The target is a murein L,D-transpeptidase from Chloroflexota, possibly just one domain of it. The site is mostly loops, mixing aromatic and aliphatic side chains with acidic patches and exposed backbone.

Target sequence: MPMVRRRSARRRFLGSLLALPAVALLARLSPRAGCTVHADGTDNLIPILIPDDVGQEERWVAVNLTAQAAVGMIGVDPVHVALVTTGKPGWETPIGQFRIVRRVENETMTSASLGITDPDDQYVLTNVLYTQYFTWVGHALHLNYWRPDSVFGREPTSHGCVGMRLDDARFFWYFLGIGSRVVVHT

Starting minibinder: MADRYFTEEDREMIRYFLDNFEAGHMRFSERNTARMRAARRAFRAGDPRAEEALEVMRKFWRFFV

In silico complex, binder last:
């Protein structure tokens, strides 16, 4: 199988920080992207890590774990900001580049998937709309109706998934598809 | 009345639990279903004893995906 040839410039700052201080300065003087967030009446910029190989017409999503936001992107242009709640401490949403691998318009999620065995602790959550898995081990973008508005954009509360409000989950359902890129970063 | 015994975050959580519970989206054991029904009555009546039901909701807050 052919090997991808894009590794040299992205290696752990060996070339960027030590050998190319001017490159680091230029990156600071020319920020790659940012979005205005209107949560709580504030206009905070959300840093977006844009892979250098995104296509100009490529529709993808950036998940910033620090900002608790998911930003819909076309190429390098942000087109939608969703406030999210991601994996809580000990259950962190994985950092990296992923692809949507499975989509379920109306999912059912259960306590059993977390290994909870006490019968009094069992639950079933139905009508989990617009679920889009980006790992084979069960991480997904999806509607989260069981958390109040106060956690979105503020507090990671999930067991690893990227939970969002209904309108945002719906946006990403029609914006993304199988194979769409999901980039998770801090 | 019940609003005075809970934080804003607590009230928001209770509202979402009860709304989705009434819509049938959240399913629990028979015992916890009965406790959720009692919690709904107490919360709407301003009964301070809704606190026990809040403990059930906080448990599932931790357990939910």
């Amino acid at each position: 199988m052919p090997m991808v040839r894009r590794r040299s410039a992205r290696r752990r700052f060996l070339g960027s920080l030590l050998a190319l201080p001017a490159v680091a300065l230029l990156a600071r003087l020319s920020p790659r992207a940012g979005c205005t967030v209107h949560a709580d009446g504030t206009d905070n910029l959300i840093p977006i890590l844009i892979p250098d190989d995104v296509g100009q017409e490529e529709r993808w999503v950036a998940v910033n774990l620090t900002a608790q936001a998911a930003v819909g992107m076309i190429g390098v242009d942000p087109v939608h900001v969703a406030l999210v709640t991601t994996g809580k401490p000990g259950w962190e949403t994985p950092i990296g580049q992923f692809r949507i691998v499975r989509r379920v318009e109306n999912e059912t999620m259960t306590s059993a998937s977390l290994g909870i065995t006490d019968p009094d602790d069992q639950y079933v959550l139905t009508n989990v709309l617009y679920t889009q898995y980006f790992t084979w081990v069960g991480h997904a973008l999806h509607l989260n109706y069981w958390r109040p508005d106060s956690v979105f954009g503020r507090e990671p509360t999930s067991h690893g998934c990227v939970g969002m409000r209904l309108d945002d989950a719906r946006f990403f359902w029609y914006f993304l598809g199988i194979g769409s890129r999901v980039v998770v970063h801090t | 009345m019940a609003d005075r015994y809970f934080t804003e975050e607590d009230r928001e959580m209770i509202r979402y639990f009860l709304d989705n519970f009434e819509a049938g989206h959240m399913r629990f054991s028979e015992r916890n279903t009965a406790r959720m029904r009692a919690a709904r009555r107490a919360f709407r009546a301003g009964d301070p004893r809704a606190e026990e039901a809040l403990e059930v909701m906080r448990k599932f807050w931790r357990f939910f995906v």

All structures and binding effects here are computed rather than measured, and could be wrong. Residues numbered up to 65 are the binder's, and all higher numbers are the target's. Each variant is built on the working design, the best so far, and compared with it.

## Variant 1: E12L+F28H

E12, in the first helix, touches P148 and hydrogen-bonds to the backbone of D149 and S150. Loop residue F28 rests against Y123. The variant looks like a far worse binder in the prediction, with no reliable placement on the target. Leucine cannot make glutamate's hydrogen bonds, and histidine is more polar than phenylalanine, so either could be responsible.

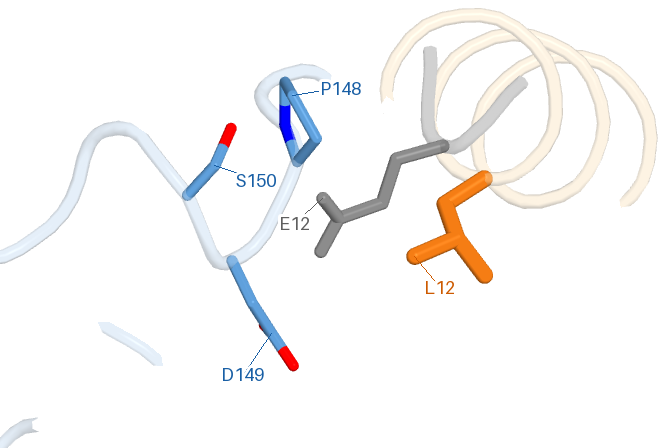
E12L near target P148, D149 and S150, overlaid on the earlier pose, with the old side chain gray, the new one orange and target residues blue. Here and below, any dashes link polar atoms that lie close in one sampled model; a bond that most other predictions lack is treated as absent in the text.

## Variant 2: F17Y+R27Y+F28A

F17 grazes W146, R27 pairs its backbone with that of V124, and F28 meets Y123. Predicted binding deteriorates sharply, and no convincing complex emerges. Removing the ring at 28 is a plausible cause, though the edits cannot be separated.

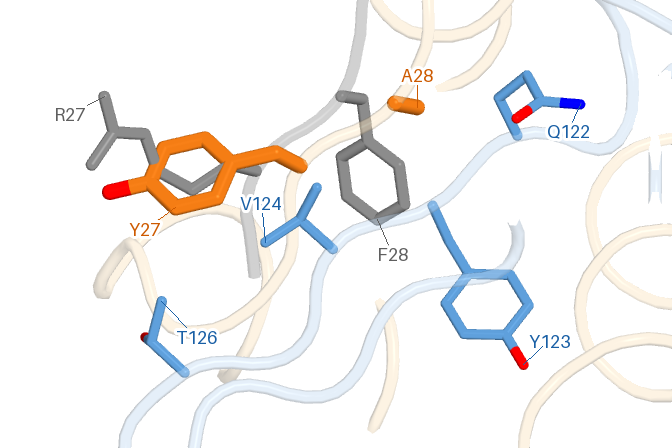
R27Y and F28A beside target Y123 and V124.

## Variant 3: Y16D+G24E

Y16 lies against R147 and P148 and hydrogen-bonds to D149, while G24 only brushes T126. What this variant does to predicted binding is reduce it severely, leaving the pose uncertain. Aspartate may be repelled by D149, or the loop may need glycine's flexibility.

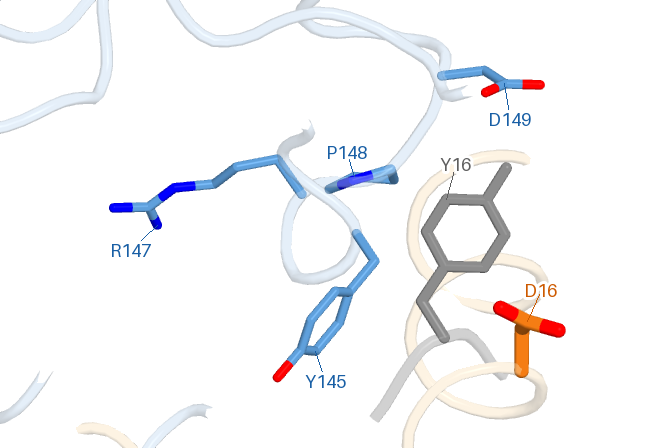
Y16D overlaid on the earlier pose, near target R147, P148 and D149.

## Variant 4: R27Q+F60V

R27 binds V124 through its backbone, and F60, in the third helix, covers D121 and Y123. According to the prediction, the pair makes the binder worse at holding the target. Q27 keeps the backbone pairing and adds contact with V124, but V60 loses steady contact, and Y16's bond to D149 also goes. Valine is probably too short to replace the ring.

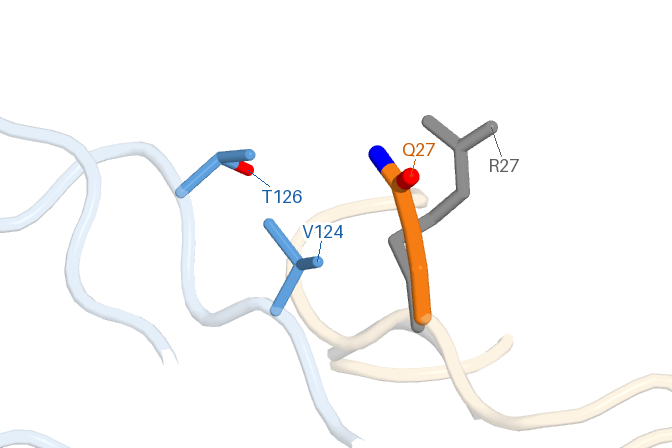
R27Q beside target V124 and T126.

## Variant 5: H25M+F28H+F63E

H25 hydrogen-bonds to T126, N127 and Y145, largely through its backbone. F28 touches Y123, and F63 sits against I116, D121 and Y123. This looks like a much worse binder, with no dependable pose predicted. A carboxylate between greasy I116 and acidic D121 seems a poor fit, but the other edits may contribute.

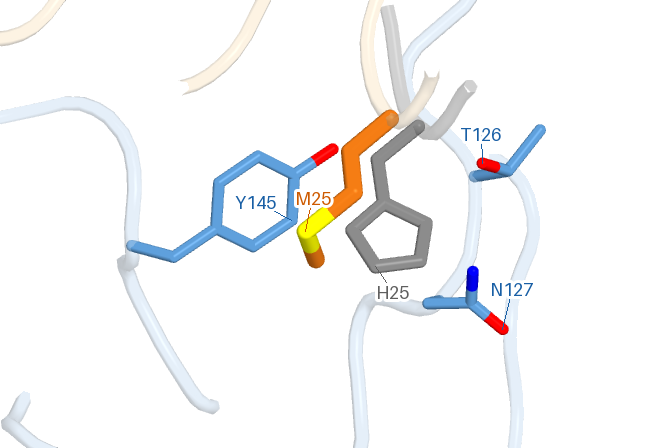
H25M near target T126, N127 and Y145.

## Variant 6: R27E

This reverses the charge on the residue paired with V124. Predicted binding stays about the same. E27 retains the pairing and also touches V124, suggesting that the backbone matters here more than the charge. That makes F60V the likelier culprit in variant 4.

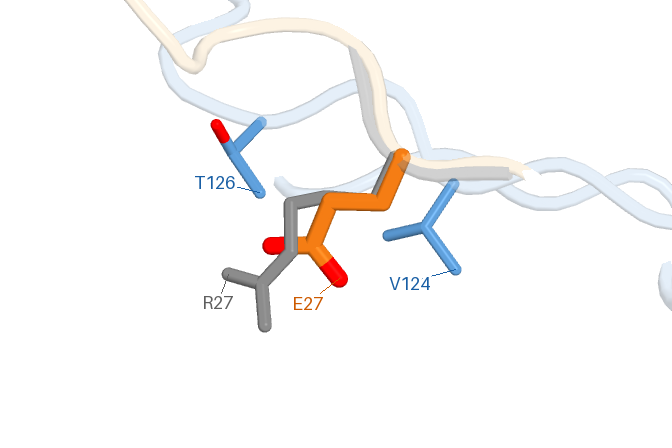
R27E beside target V124 and T126.

## Variant 7: E12K+H25K+R62I

E12 bonds to the D149 and S150 backbone, H25 to T126, N127 and Y145, and R62's backbone to K88. The modelled effect is a large drop in binding, with no trustworthy placement. Lysine might seem attractive near D149, but it cannot accept hydrogen bonds as glutamate does. That is only one possible explanation among these edits.

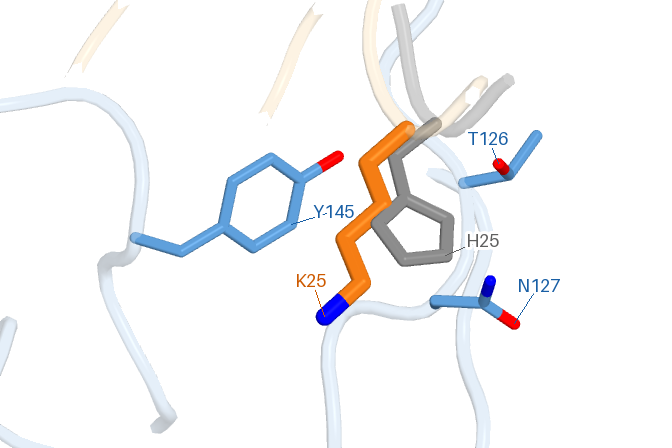
H25K near target T126, N127 and Y145.

## Variant 8: F60R+W61Y

F60 covers D121 and Y123, while W61 leans on R147, P148 and V151. According to the prediction, the binder becomes far worse at holding the target, and its position is unresolved. Losing phenylalanine at 60 again coincides with a setback, though the smaller ring at 61 could also matter.

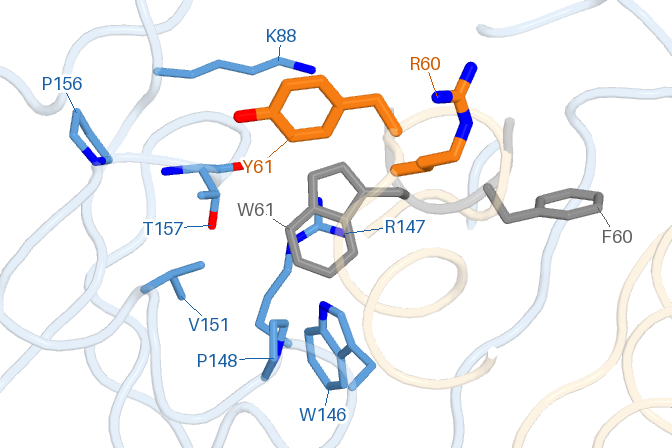
W61Y and F60R with target K88, W146, R147, P148 and V151.

## Variant 9: W61Y+V65P

W61 contacts R147, P148 and V151, and the terminal V65 touches M109, L114 and W146. The variant looks like a better binder in the prediction and becomes the working design. Y61 lies against W146 and R147 and hydrogen-bonds to the W146 backbone. P65 nestles among M109, Y123, L125 and W146. Proline may stiffen the tail while fitting against the aromatic rings, but neither edit is tested alone. Tyrosine at 61 is evidently acceptable here, pointing toward F60R in variant 8.

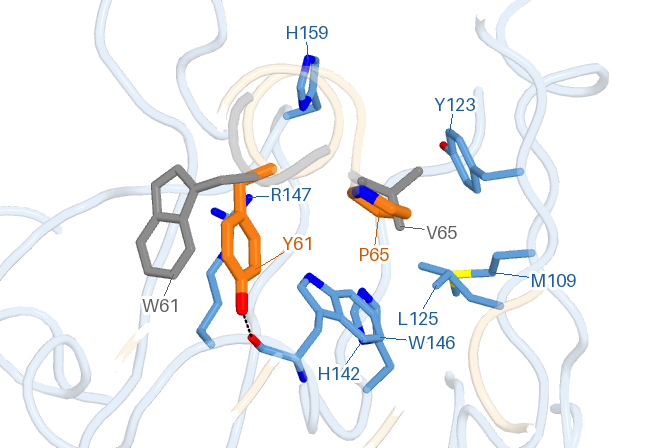
V65P and W61Y among target M109, Y123, L125, W146 and R147.

## Variant 10: Y61E+F64L

Y61 rests on W146 and R147, and F64 on Y123, L125 and W146. Computed binding deteriorates greatly. L64 keeps those neighbours, whereas E61 retains only its backbone bond to R147 and forms no salt bridge with it. The lost ring at 61 is the likelier cause.

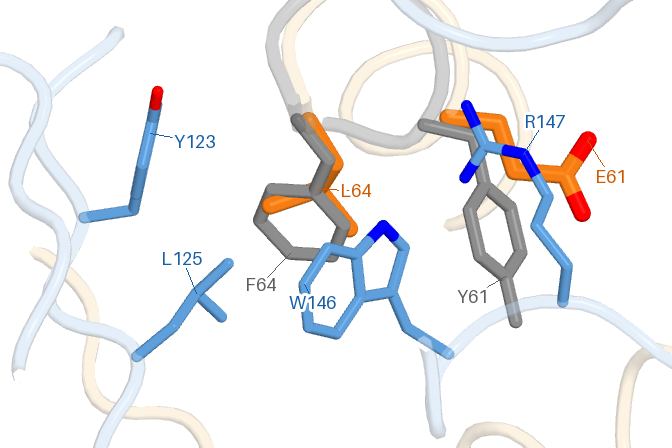
F64L and Y61E near target Y123, L125, W146 and R147.

## Variant 11: F63L

F63 sits against I116, D121 and Y123. What this edit does to predicted binding is improve it, so it is carried forward. L63 gives up side-chain contact with Y123 but keeps its backbone bond there and still touches I116 and D121. Elsewhere, M26 regains contact with Y145, N32 gains a bond to D120, and P65 one to R147. The smaller hydrophobic side chain may let the surrounding interface settle closer.

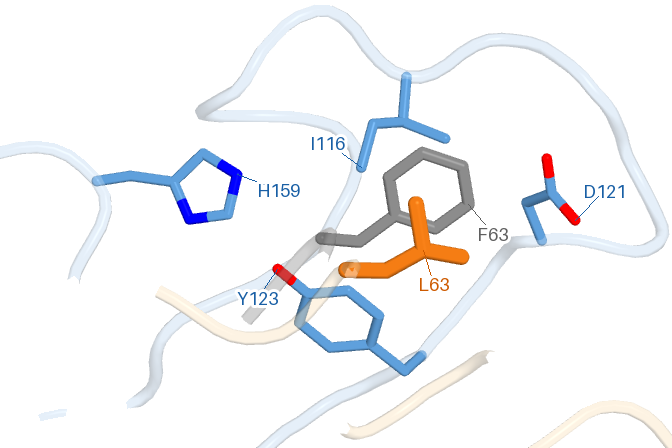
F63L beside target I116, D121 and Y123.

## Variant 12: R27E

The charge reversal returns on the updated design, where R27 still pairs with V124. According to the prediction, the binder is no better or worse at holding the target. The backbone pairing again survives, probably explaining the indifference, and R27 stays.

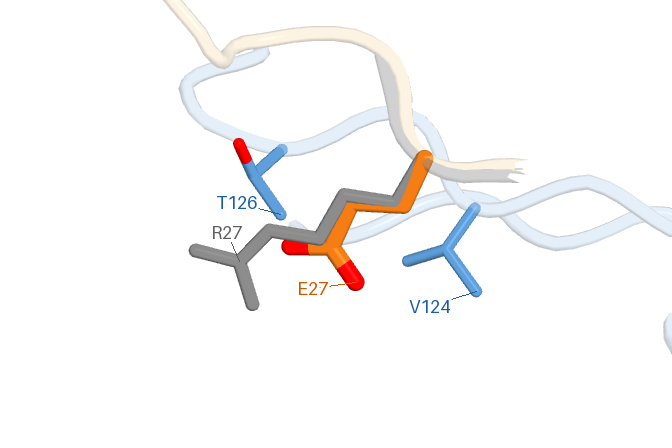
R27E next to target V124 and T126.

## Variant 13: Y16T+R44L+F64L

Y16 touches R147, P148 and D149, R44 in the second helix has no lasting target contact, and F64 meets Y123, L125 and W146. This looks like a better binder in the model, and all three edits join the working design. L64 preserves its predecessor's contacts, and L44 stays off the interface. T16 touches only P148, while M13 now reaches P148 and E12 recovers its bond to the S150 backbone. The first helix may seat better, but no single edit can be credited. Leucine's acceptability at 64 strengthens the case against Y61E in variant 10.

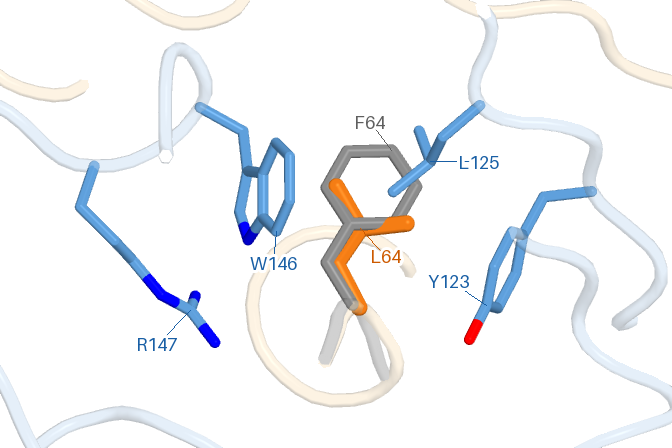
F64L among target Y123, L125 and W146.

## Variant 14: E12D+R27K+F28Y

E12 touches P148 and bonds to D149 and S150, R27 pairs with V124, and F28 meets Y123. Predicted binding deteriorates. K27 and Y28 maintain those contacts, but D12 loses the hydrogen bonds, and M13 leaves P148. Aspartate probably falls short of where glutamate reaches, though the edits are not separated.

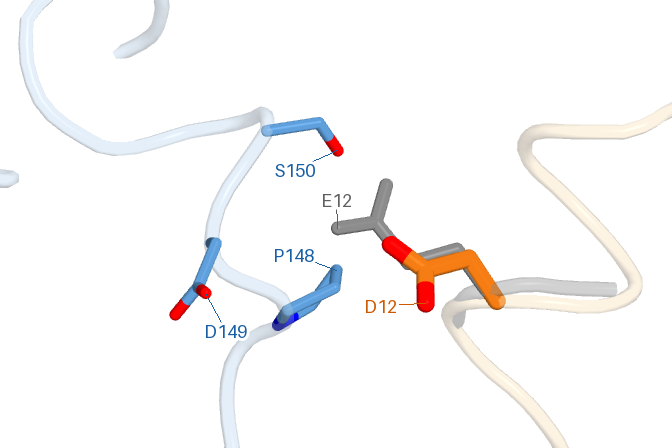
D12 from the E12D edit, near target P148, D149 and S150.

## Variant 15: M26I

Loop residue M26 spans L125, Y145 and W146. The edit's computed effect is to reduce binding. I26 still touches L125 and Y145 but misses W146, and M13 slips off P148. Methionine's long, flexible chain seems to suit this patch better than a shorter, branched one.

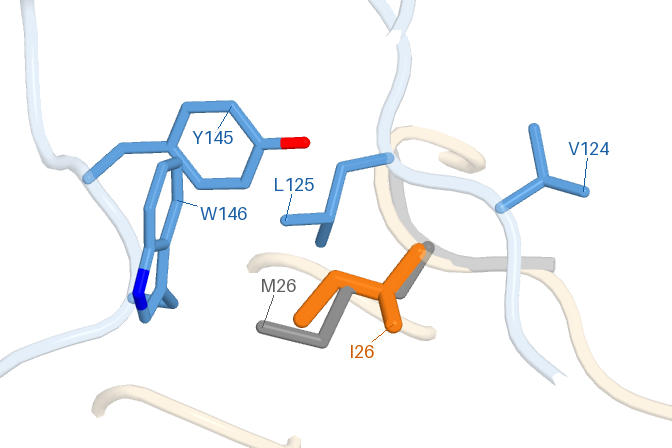
M26I with target L125, Y145 and W146.

## Variant 16: H25N+F28L

H25 bonds to T126, N127 and Y145, and F28 rests against Y123. According to the prediction, these edits make the binder far worse at holding the target. N25 reproduces histidine's contacts, but L28 only skims Q122 and Y123, and E12 loses its bond to D149. The missing aromatic contact is the main suspect.

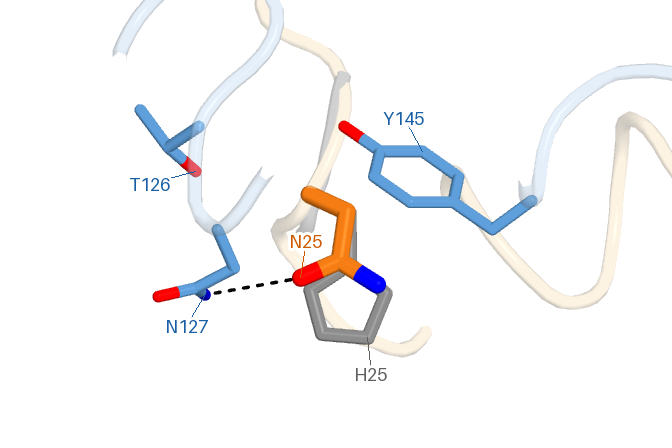
H25N beside target T126, N127 and Y145.

## Variant 17: H25N

Now H25, with its bonds to T126, N127 and Y145, is edited alone. The variant looks neither better nor worse in the prediction, and H25 stays. Asparagine keeps the whole network, presumably because it offers similar polar groups. This implicates F28L in variant 16.

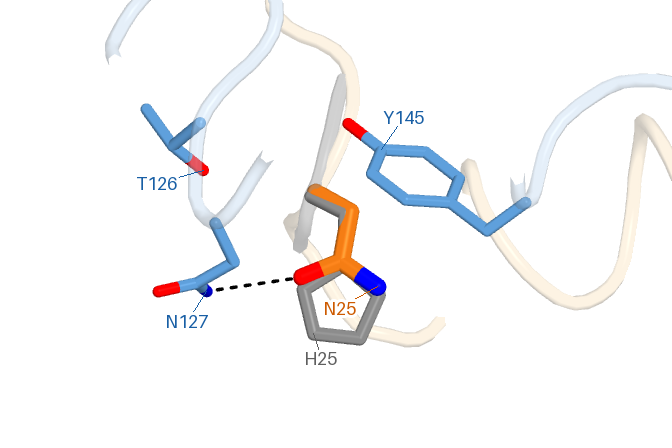
H25N alone, with target T126, N127 and Y145.

## Variant 18: T16S+R31K+Y61F

T16 touches P148, R31 forms a salt bridge with D120, and Y61 now lies against R147 and P148. Predicted binding deteriorates steeply. K31 keeps the salt bridge, but S16 loses steady contact, F61 no longer rests on R147, and E12 lets go of P148 and the D149 and S150 backbone. Removing a methyl and a hydroxyl may together loosen this side of the interface, though neither is isolated.

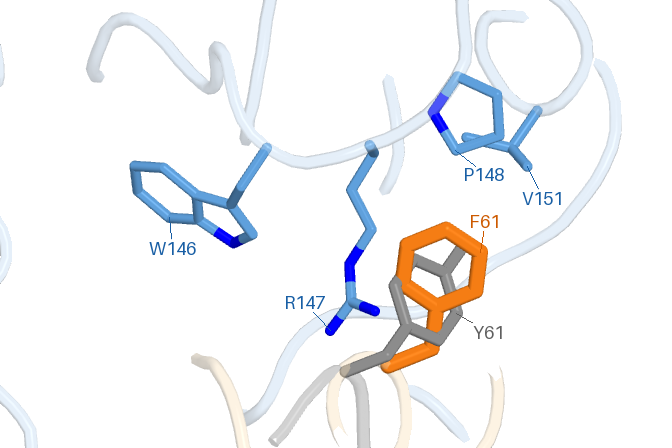
Y61F near target W146, R147, P148 and V151.

## The final design

The best design is variant 13, carrying Y16T+R44L+W61Y+F63L+F64L+V65P. It is predicted to bind far better than the start, with a confidently modelled interface.

Final sequence: MADRYFTEEDREMIRTFLDNFEAGHMRFSERNTARMRAARRAFLAGDPRAEEALEVMRKFYRLLP

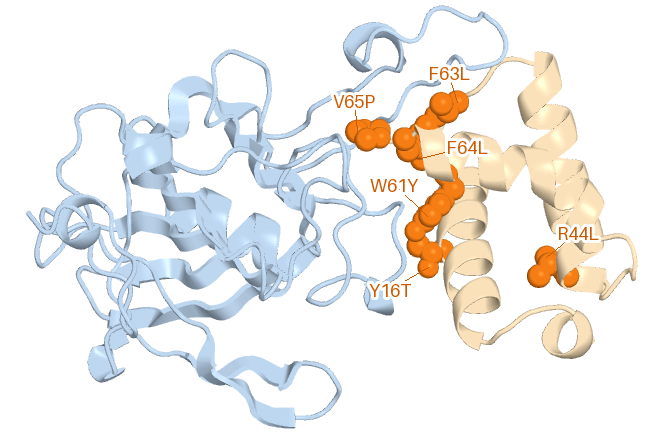
The final complex, with the target pale blue, the binder pale orange and side chains that differ from the start as orange spheres.

## What this target wants

The predictions favor hydrophobic cover over target Y123, L125 and W146, supplied by M26, F28, F60, L64 and P65. Keep methionine at 26 and aromatic rings at 28 and 60. Leucine is favored over phenylalanine at 63, beside I116, and is acceptable at 64.

They also favor keeping binder residues 25 to 27 hydrogen-bonded along the target's V124 to T126 backbone. Position 25 accepts histidine or asparagine, and 27 accepts either charge. Around R147 to S150, the favored set is glutamate at 12, threonine at 16 and tyrosine at 61, though that evidence comes from combined edits. R31, R35 and K59 supply positive charge opposite D120 and D121 in the final model.

The changes to avoid, on these predictions, are shortening 12 or 26, removing the rings at 28, 60 or 61, and putting acidic residues at 16, 61 or 63. Of these, only the warning at 26 rests on an edit tested alone.